# Refining an antibody Fv against EHMT1

The target is histone-lysine N-methyltransferase EHMT1 from *Portunus trituberculatus*, possibly a single domain of it.

Target sequence: MESSHPGNADELTGAMMKEKVTEELIIAVREGDEACMMLALTKDARPEVTVSNNAGKSECLVCIAATEGHDHLLPHLLQAGLSIEGGGTTDRTPLMLAAEKGHTLTVKALLTLGANSLKTDSGGKTVVVVTLVSRGYYR

Starting Fv, numbered sequentially along each chain: VH: EVQLLESGGGLVRPGGSLRLSCAASEFTFSDYRMVWVRQAPGKGLEWVSAIRSDGSTTYYADSVKSRFTISRDNSKNTLYLQMNSLRAEDTAVYYCARPIKYNSGTLELWGRGTLVTVSS VL: QSVLTQPPSVSAAPGQKVAVSCSGSSSIIELMPISWYQQLPGTAPKLLIYDNNKRPSGIPDRFSGSKSGTSATLGITGLQTGDEADYYCGTLDPPNGATVFGGGTRLTVL

All structures and outcomes here come from computation, and none was measured by experiment.

## Round 1: Light-chain L31F/L92E

After light-chain L31F/L92E, is the Fv predicted to bind more or less avidly? Less avidly, it seems, so the starting design remains the parent, the best design so far.

In CDR-L1, F31 covers the same helical patch as leucine did, the target's A109, T112 and L113. In CDR-L3, E92 still lies against the target's Q79. These contacts do not explain the decline. Putting a charge in place of a hydrophobic side chain may be costly, but this round cannot separate the two replacements.

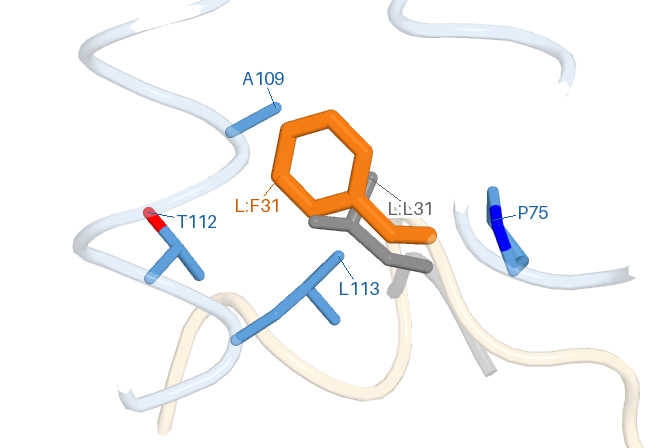
Light-chain L31F, with the old side chain in gray, the new one in orange, and target P75, A109, T112 and L113 in blue. Here and below, any dashes link polar atoms that lie close in one sampled model; the text follows the consensus of the predictions, so the two can differ.

## Round 2: Heavy-chain K101R

How would heavy-chain K101R change the modelled interaction? It likely wouldn't, and the parent stays.

This CDR-H3 lysine forms a salt bridge with D44 in a target loop, and arginine does the same. Either positive side chain appears to serve.

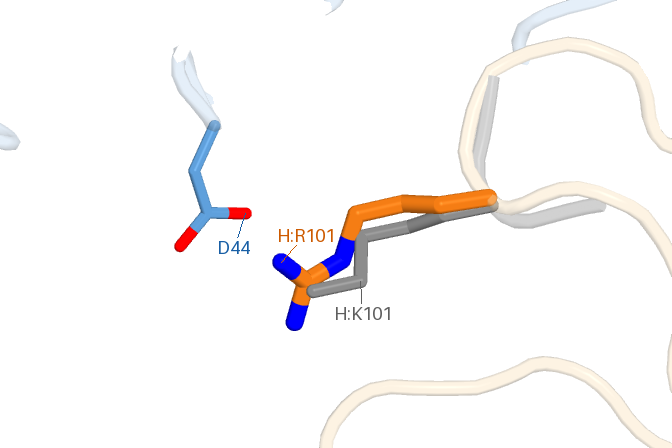
Heavy-chain K101R with target D44.

## Round 3: Light-chain L31W

Does the light-chain L31W variant outperform the parent in predicted binding? No, they perform alike, and leucine is kept.

Tryptophan retains the contacts with target A109, T112 and L113 and extends to D71 and P75. Light-chain P94 also picks up target I84. There is evidently room for a large ring here, although touching more of the target brings no clear benefit.

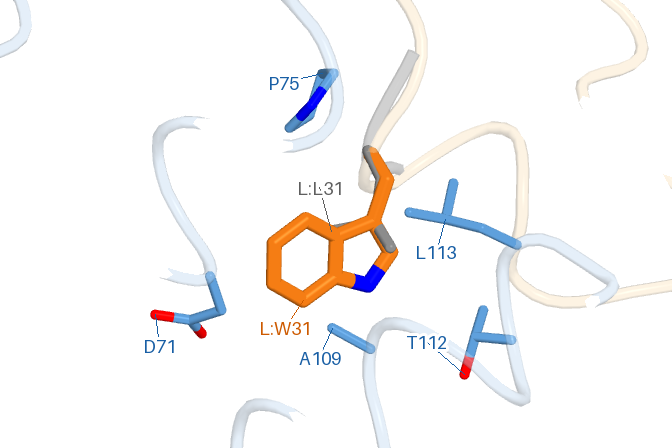
Light-chain L31W with target D71, P75, A109, T112 and L113.

## Round 4: Heavy-chain N103Q and light-chain S27R

Does heavy-chain N103Q, together with light-chain S27R, weaken the computed interaction? No, it is essentially unaffected, and neither replacement is carried forward.

In CDR-H3, N103 rests against target Q79 and hydrogen-bonds to it. Q103 makes a backbone-to-backbone bond instead, and heavy-chain G105 adds a backbone bond to Q79. In CDR-L1, S27 only grazes target T112, while R27 brings a positive charge near the target's positive K108. A gain and a penalty could be cancelling, or both changes could be neutral.

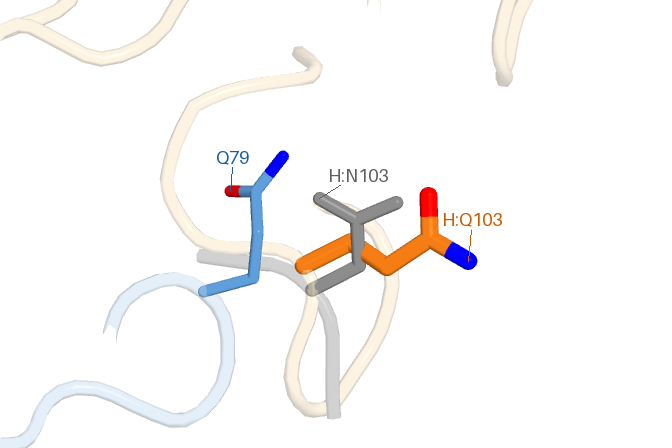
Heavy-chain N103Q with target Q79.

## Round 5: Light-chain L31S

Where does light-chain L31S stand relative to the parent in predicted binding? Behind it, so leucine stays.

Leucine sits firmly against target A109, T112 and L113, whereas serine merely brushes P75, T112 and L113. Target Q79 also loses its hydrogen bond with heavy-chain N103 and its contact with light-chain M32. A new salt bridge between heavy-chain D31 and target K18 does not compensate. Serine is probably too small and polar to cover this largely hydrophobic patch.

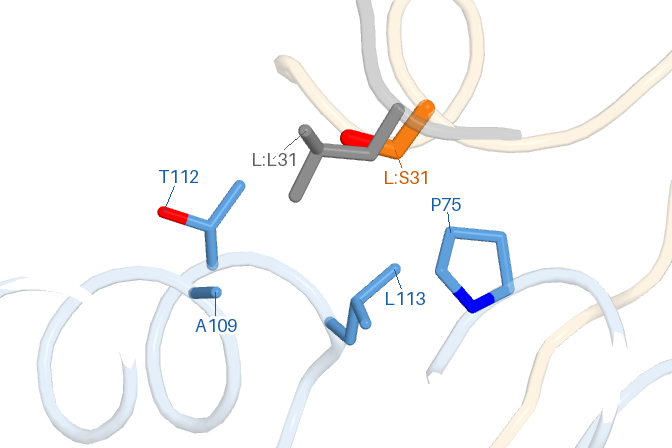
Light-chain L31S with target P75, A109, T112 and L113.

## Round 6: Heavy-chain Y59N and light-chain L31Y

With heavy-chain Y59N and light-chain L31Y, is the Fv expected to lose affinity? No, it gains predicted affinity, and this variant becomes the parent.

Heavy-chain position 59, in CDR-H2, has no lasting contact with the target as either residue. Light-chain Y31 meets target A109, T112 and L113, just as leucine did. The ring may cover that surface better, but tryptophan brought no gain, and an indirect effect of N59 is possible. The credit belongs to the pair.

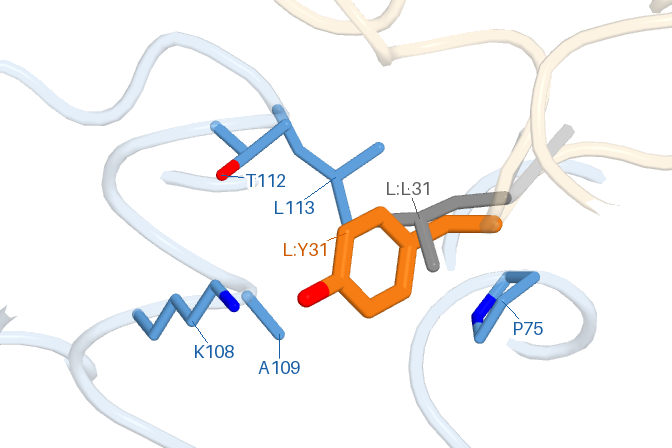
Light-chain L31Y with target P75, K108, A109, T112 and L113.

## Round 7: Heavy-chain D31E

After heavy-chain D31E, is predicted binding more or less avid? Apparently neither, and the parent is retained.

This CDR-H1 aspartate has no steady partner on the target. The longer glutamate brings its negative charge near target D44. Any repulsion seems mild, perhaps because the side chain can turn toward solvent.

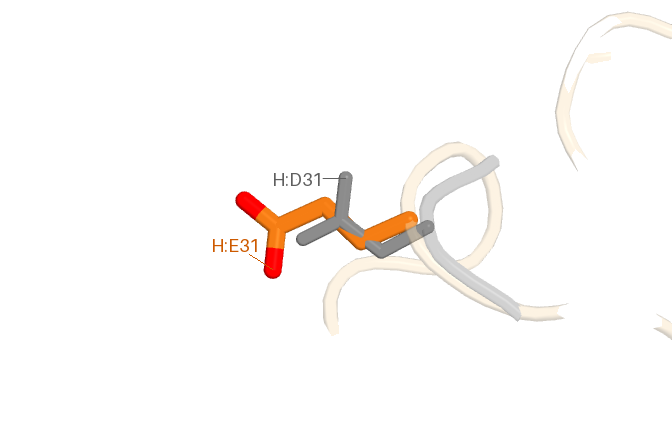
Heavy-chain D31E, with no target residue near enough to be drawn.

## Round 8: Heavy-chain Y102T

What would heavy-chain Y102T do to the modelled interaction? Probably nothing of note, so tyrosine remains.

In the parent, this CDR-H3 tyrosine lies against target L41, P47 and A80 and hydrogen-bonds to D44 and the backbone of A45. Threonine keeps only L41. Meanwhile, heavy-chain N103 trades its hydrogen bond to target Q79 for packing, and heavy-chain D31 approaches the like-charged target D44. So much is lost at so little cost that the tyrosine's contacts may matter less than their appearance suggests.

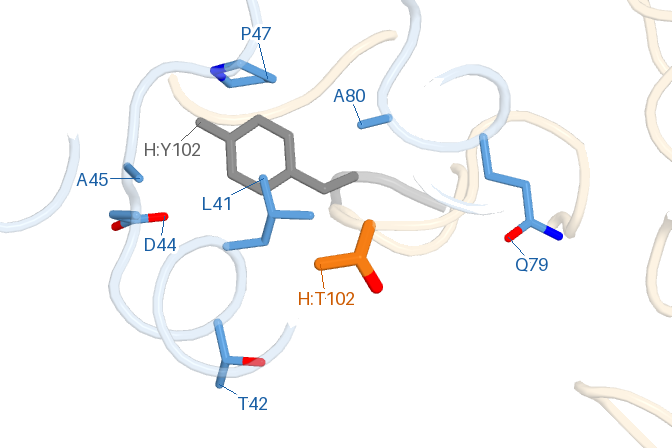
Heavy-chain Y102T with target L41, T42, D44, A45, P47, Q79 and A80.

## Round 9: Light-chain S27G

Is light-chain S27G predicted to outperform the parent? Yes, it is, and it becomes the new parent.

Serine and glycine both just skim target T112, so the local contact offers no explanation. Elsewhere, heavy-chain K101 regains its salt bridge with target D44, and light-chain P94 meets target I84. Glycine permits backbone angles that other residues disfavor, and it may let CDR-L1 settle in a way that seats the whole Fv better.

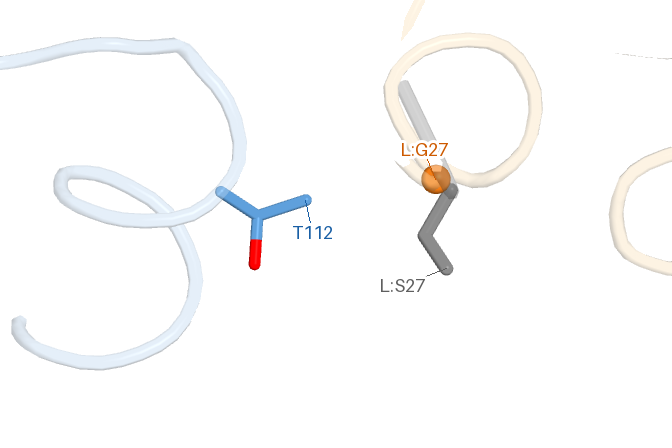
Light-chain S27G with target T112.

## Round 10: Light-chain P33D

Does light-chain P33D weaken the computed interaction? No, the interaction tightens, and D33 is carried forward in the new parent.

At this CDR-L1 position, proline simply rests against target Q79. Aspartate keeps that contact and adds hydrogen bonds through both backbone and side chain. Proline has no backbone NH to donate, and a carboxylate is a good acceptor for a glutamine amide, so the gain plausibly comes from satisfying Q79 better.

The improvement survives some rearrangement. Heavy-chain N103 loses its hydrogen bond to target Q79, heavy-chain Y102 gives up target D44 and P47 for M38, and heavy-chain D31 moves near target D44.

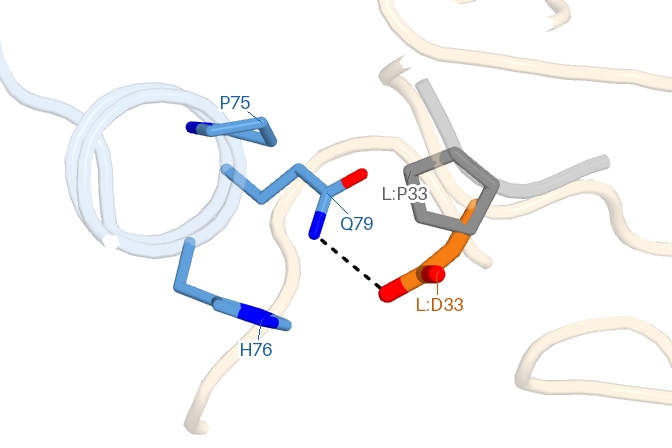
Light-chain P33D with target P75, H76 and Q79.

## Round 11: Light-chain P95Q

Where does light-chain P95Q stand against the parent in modelled binding? Level with it, so proline is kept.

Both residues at this CDR-L3 position touch G114 in a target loop, and glutamine adds a hydrogen bond to its backbone. However, light-chain L92 and P94 both lose contact with target L78. The new bond may be offset by lost hydrophobic packing.

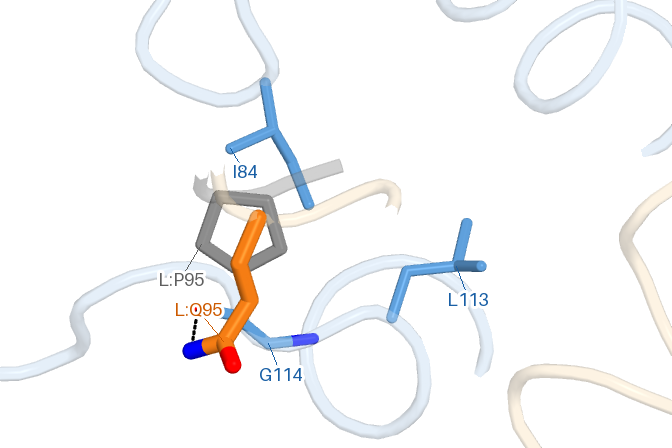
Light-chain P95Q with target I84, L113 and G114.

## Round 12: Light-chain L92E

Does the light-chain L92E variant lose predicted affinity? Yes, it does, and the parent stands.

Leucine contacts target L78 and Q79, while glutamate keeps only Q79. A leucine-to-leucine contact has given way to a charge with no positive partner, which is likely costly to shield from water. Seen alone here, L92E is a plausible cause of the decline in round 1, although that leaves the effect of light-chain F31 unknown.

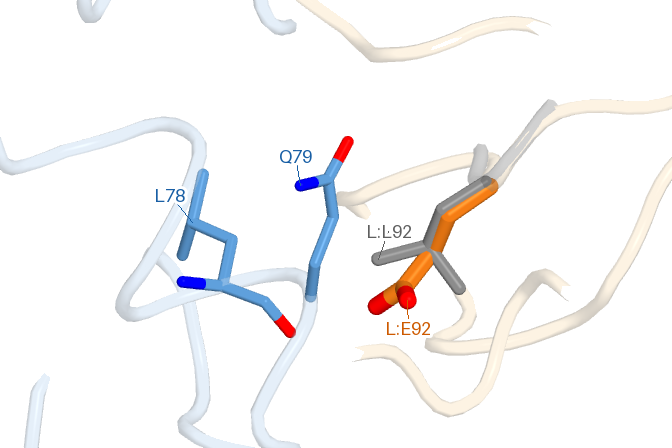
Light-chain L92E with target L78 and Q79.

## Round 13: Light-chain I28V

After light-chain I28V, is the Fv expected to bind more or less avidly? Binding looks unchanged, and isoleucine stays.

In CDR-L1, I28 makes only glancing contact with target T112 and L113, while valine settles against L113. Both are hydrophobic and branched, and the edge of this patch appears to accept either.

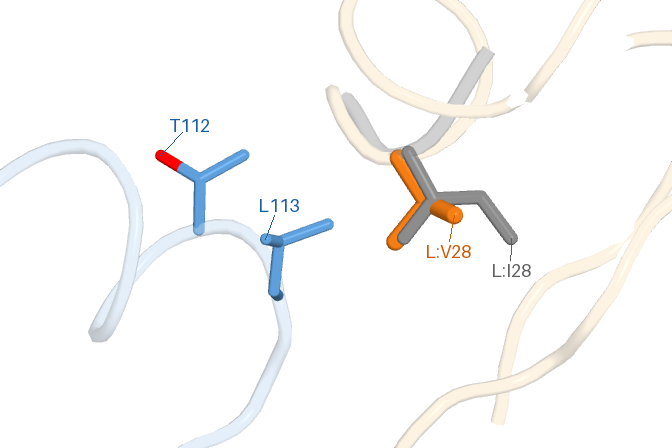
Light-chain I28V with target T112 and L113.

## Round 14: Heavy-chain R33I

How would heavy-chain R33I alter the predicted interaction? Hardly at all, so arginine is retained.

This CDR-H1 arginine hydrogen-bonds to the backbone of target A80. Isoleucine cannot, and only brushes A80 and G81. However, heavy-chain R52 now bonds to the backbone of target G81, and heavy-chain D31 forms a salt bridge with target K18. These contacts may make up the difference.

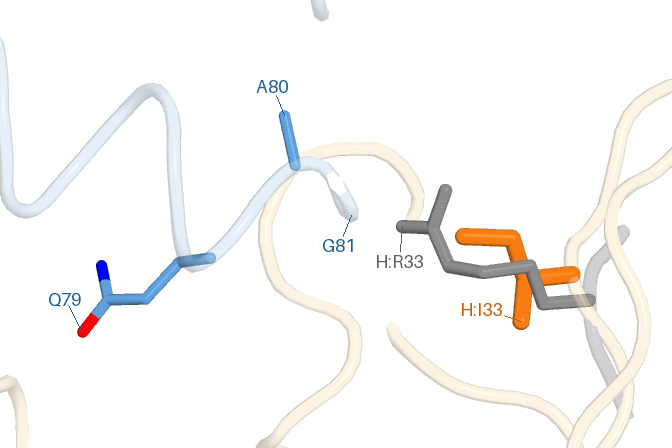
Heavy-chain R33I with target Q79, A80 and G81.

## Round 15: Heavy-chain N103P

Does heavy-chain N103P outperform the parent in computed binding? No, it underperforms by a wide margin and is dropped.

Proline lies against target Q79 as asparagine does, but its surroundings shift. Heavy-chain Y102 now contacts target H76 and Q79, hydrogen-bonding to H76, and light-chain D33 loses a hydrogen bond to Q79. Heavy-chain D31 moves away from target D44, which is not enough to help. Proline's rigid backbone probably reshapes CDR-H3 and disturbs the bonding around Q79.

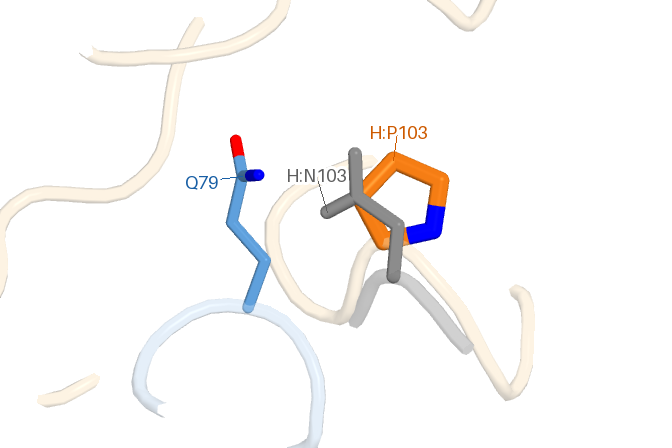
Heavy-chain N103P with target Q79.

## Round 16: Light-chain Y31V

Does light-chain Y31V weaken the modelled interaction? Yes, it does, so tyrosine stays.

Y31 now spans target P75, A109, T112 and L113, whereas valine reaches only L113. Taken with the serine result, this suggests that reach matters here. Being hydrophobic is not enough if the side chain is short.

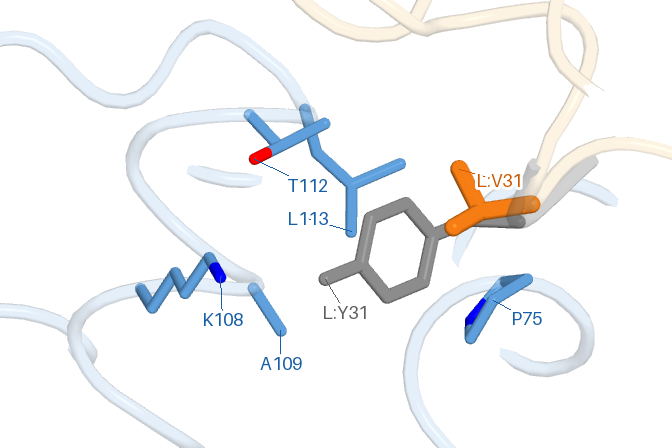
Light-chain Y31V with target P75, K108, A109, T112 and L113.

## Round 17: Heavy-chain N103S

Where does heavy-chain N103S stand relative to the parent in predicted binding? Behind it, and asparagine is kept.

N103 sits snugly against target Q79, and the shorter serine scarcely reaches it. With proline also failing and glutamine tolerated in a paired change, the position seems to need both sufficient length and an unconstrained backbone.

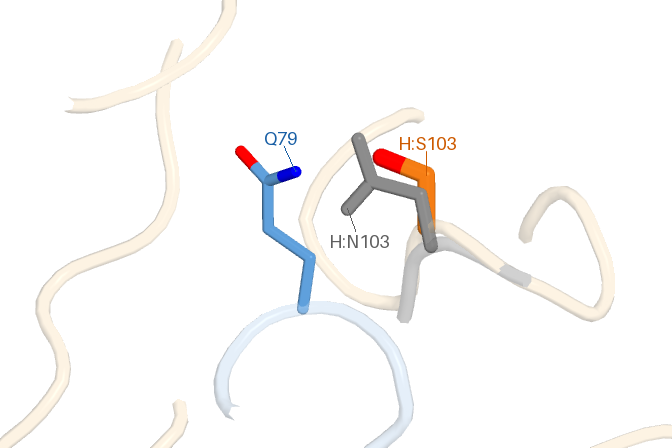
Heavy-chain N103S with target Q79.

## The resulting design

The best design is the parent from round 10, carrying heavy-chain Y59N and light-chain S27G/L31Y/P33D. Its interface is modelled with confidence, and it is predicted to bind far better than the start.

Final sequence: VH: EVQLLESGGGLVRPGGSLRLSCAASEFTFSDYRMVWVRQAPGKGLEWVSAIRSDGSTTNYADSVKSRFTISRDNSKNTLYLQMNSLRAEDTAVYYCARPIKYNSGTLELWGRGTLVTVSS VL: QSVLTQPPSVSAAPGQKVAVSCSGSSGIIEYMDISWYQQLPGTAPKLLIYDNNKRPSGIPDRFSGSKSGTSATLGITGLQTGDEADYYCGTLDPPNGATVFGGGTRLTVL

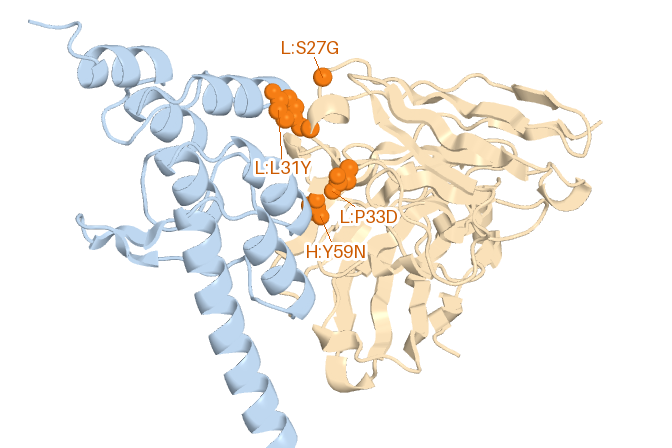
The final complex, with the target in pale blue, the Fv in pale orange, and side chains that differ from the start as orange spheres.

## What this target wants from a binder

The predictions favor an interface centered on the target's helical Q79. Light-chain D33 and the backbone of heavy-chain S104 hydrogen-bond to it, while light-chain M32 and L92 and heavy-chain N103 enclose it. Aspartate is preferred to proline at light-chain 33, and asparagine to serine or, above all, proline at heavy-chain 103.

Beside Q79, they favor broad coverage of target P75, A109, T112 and L113 by a large side chain at light-chain 31. Tyrosine serves in the best design, and leucine and tryptophan are workable, but serine and valine should be avoided. Target L78 is better met by leucine than by glutamate at light-chain 92, and glycine is favored over serine at light-chain 27, probably for its flexibility.

Lysine or arginine at heavy-chain 101 can pair with target D44. Heavy-chain 31, 33 and 102 and light-chain 28 and 95 tolerate the replacements tried. An added contact is no guarantee of better predicted binding, especially if it disturbs the packing and hydrogen bonds around target L78 and Q79.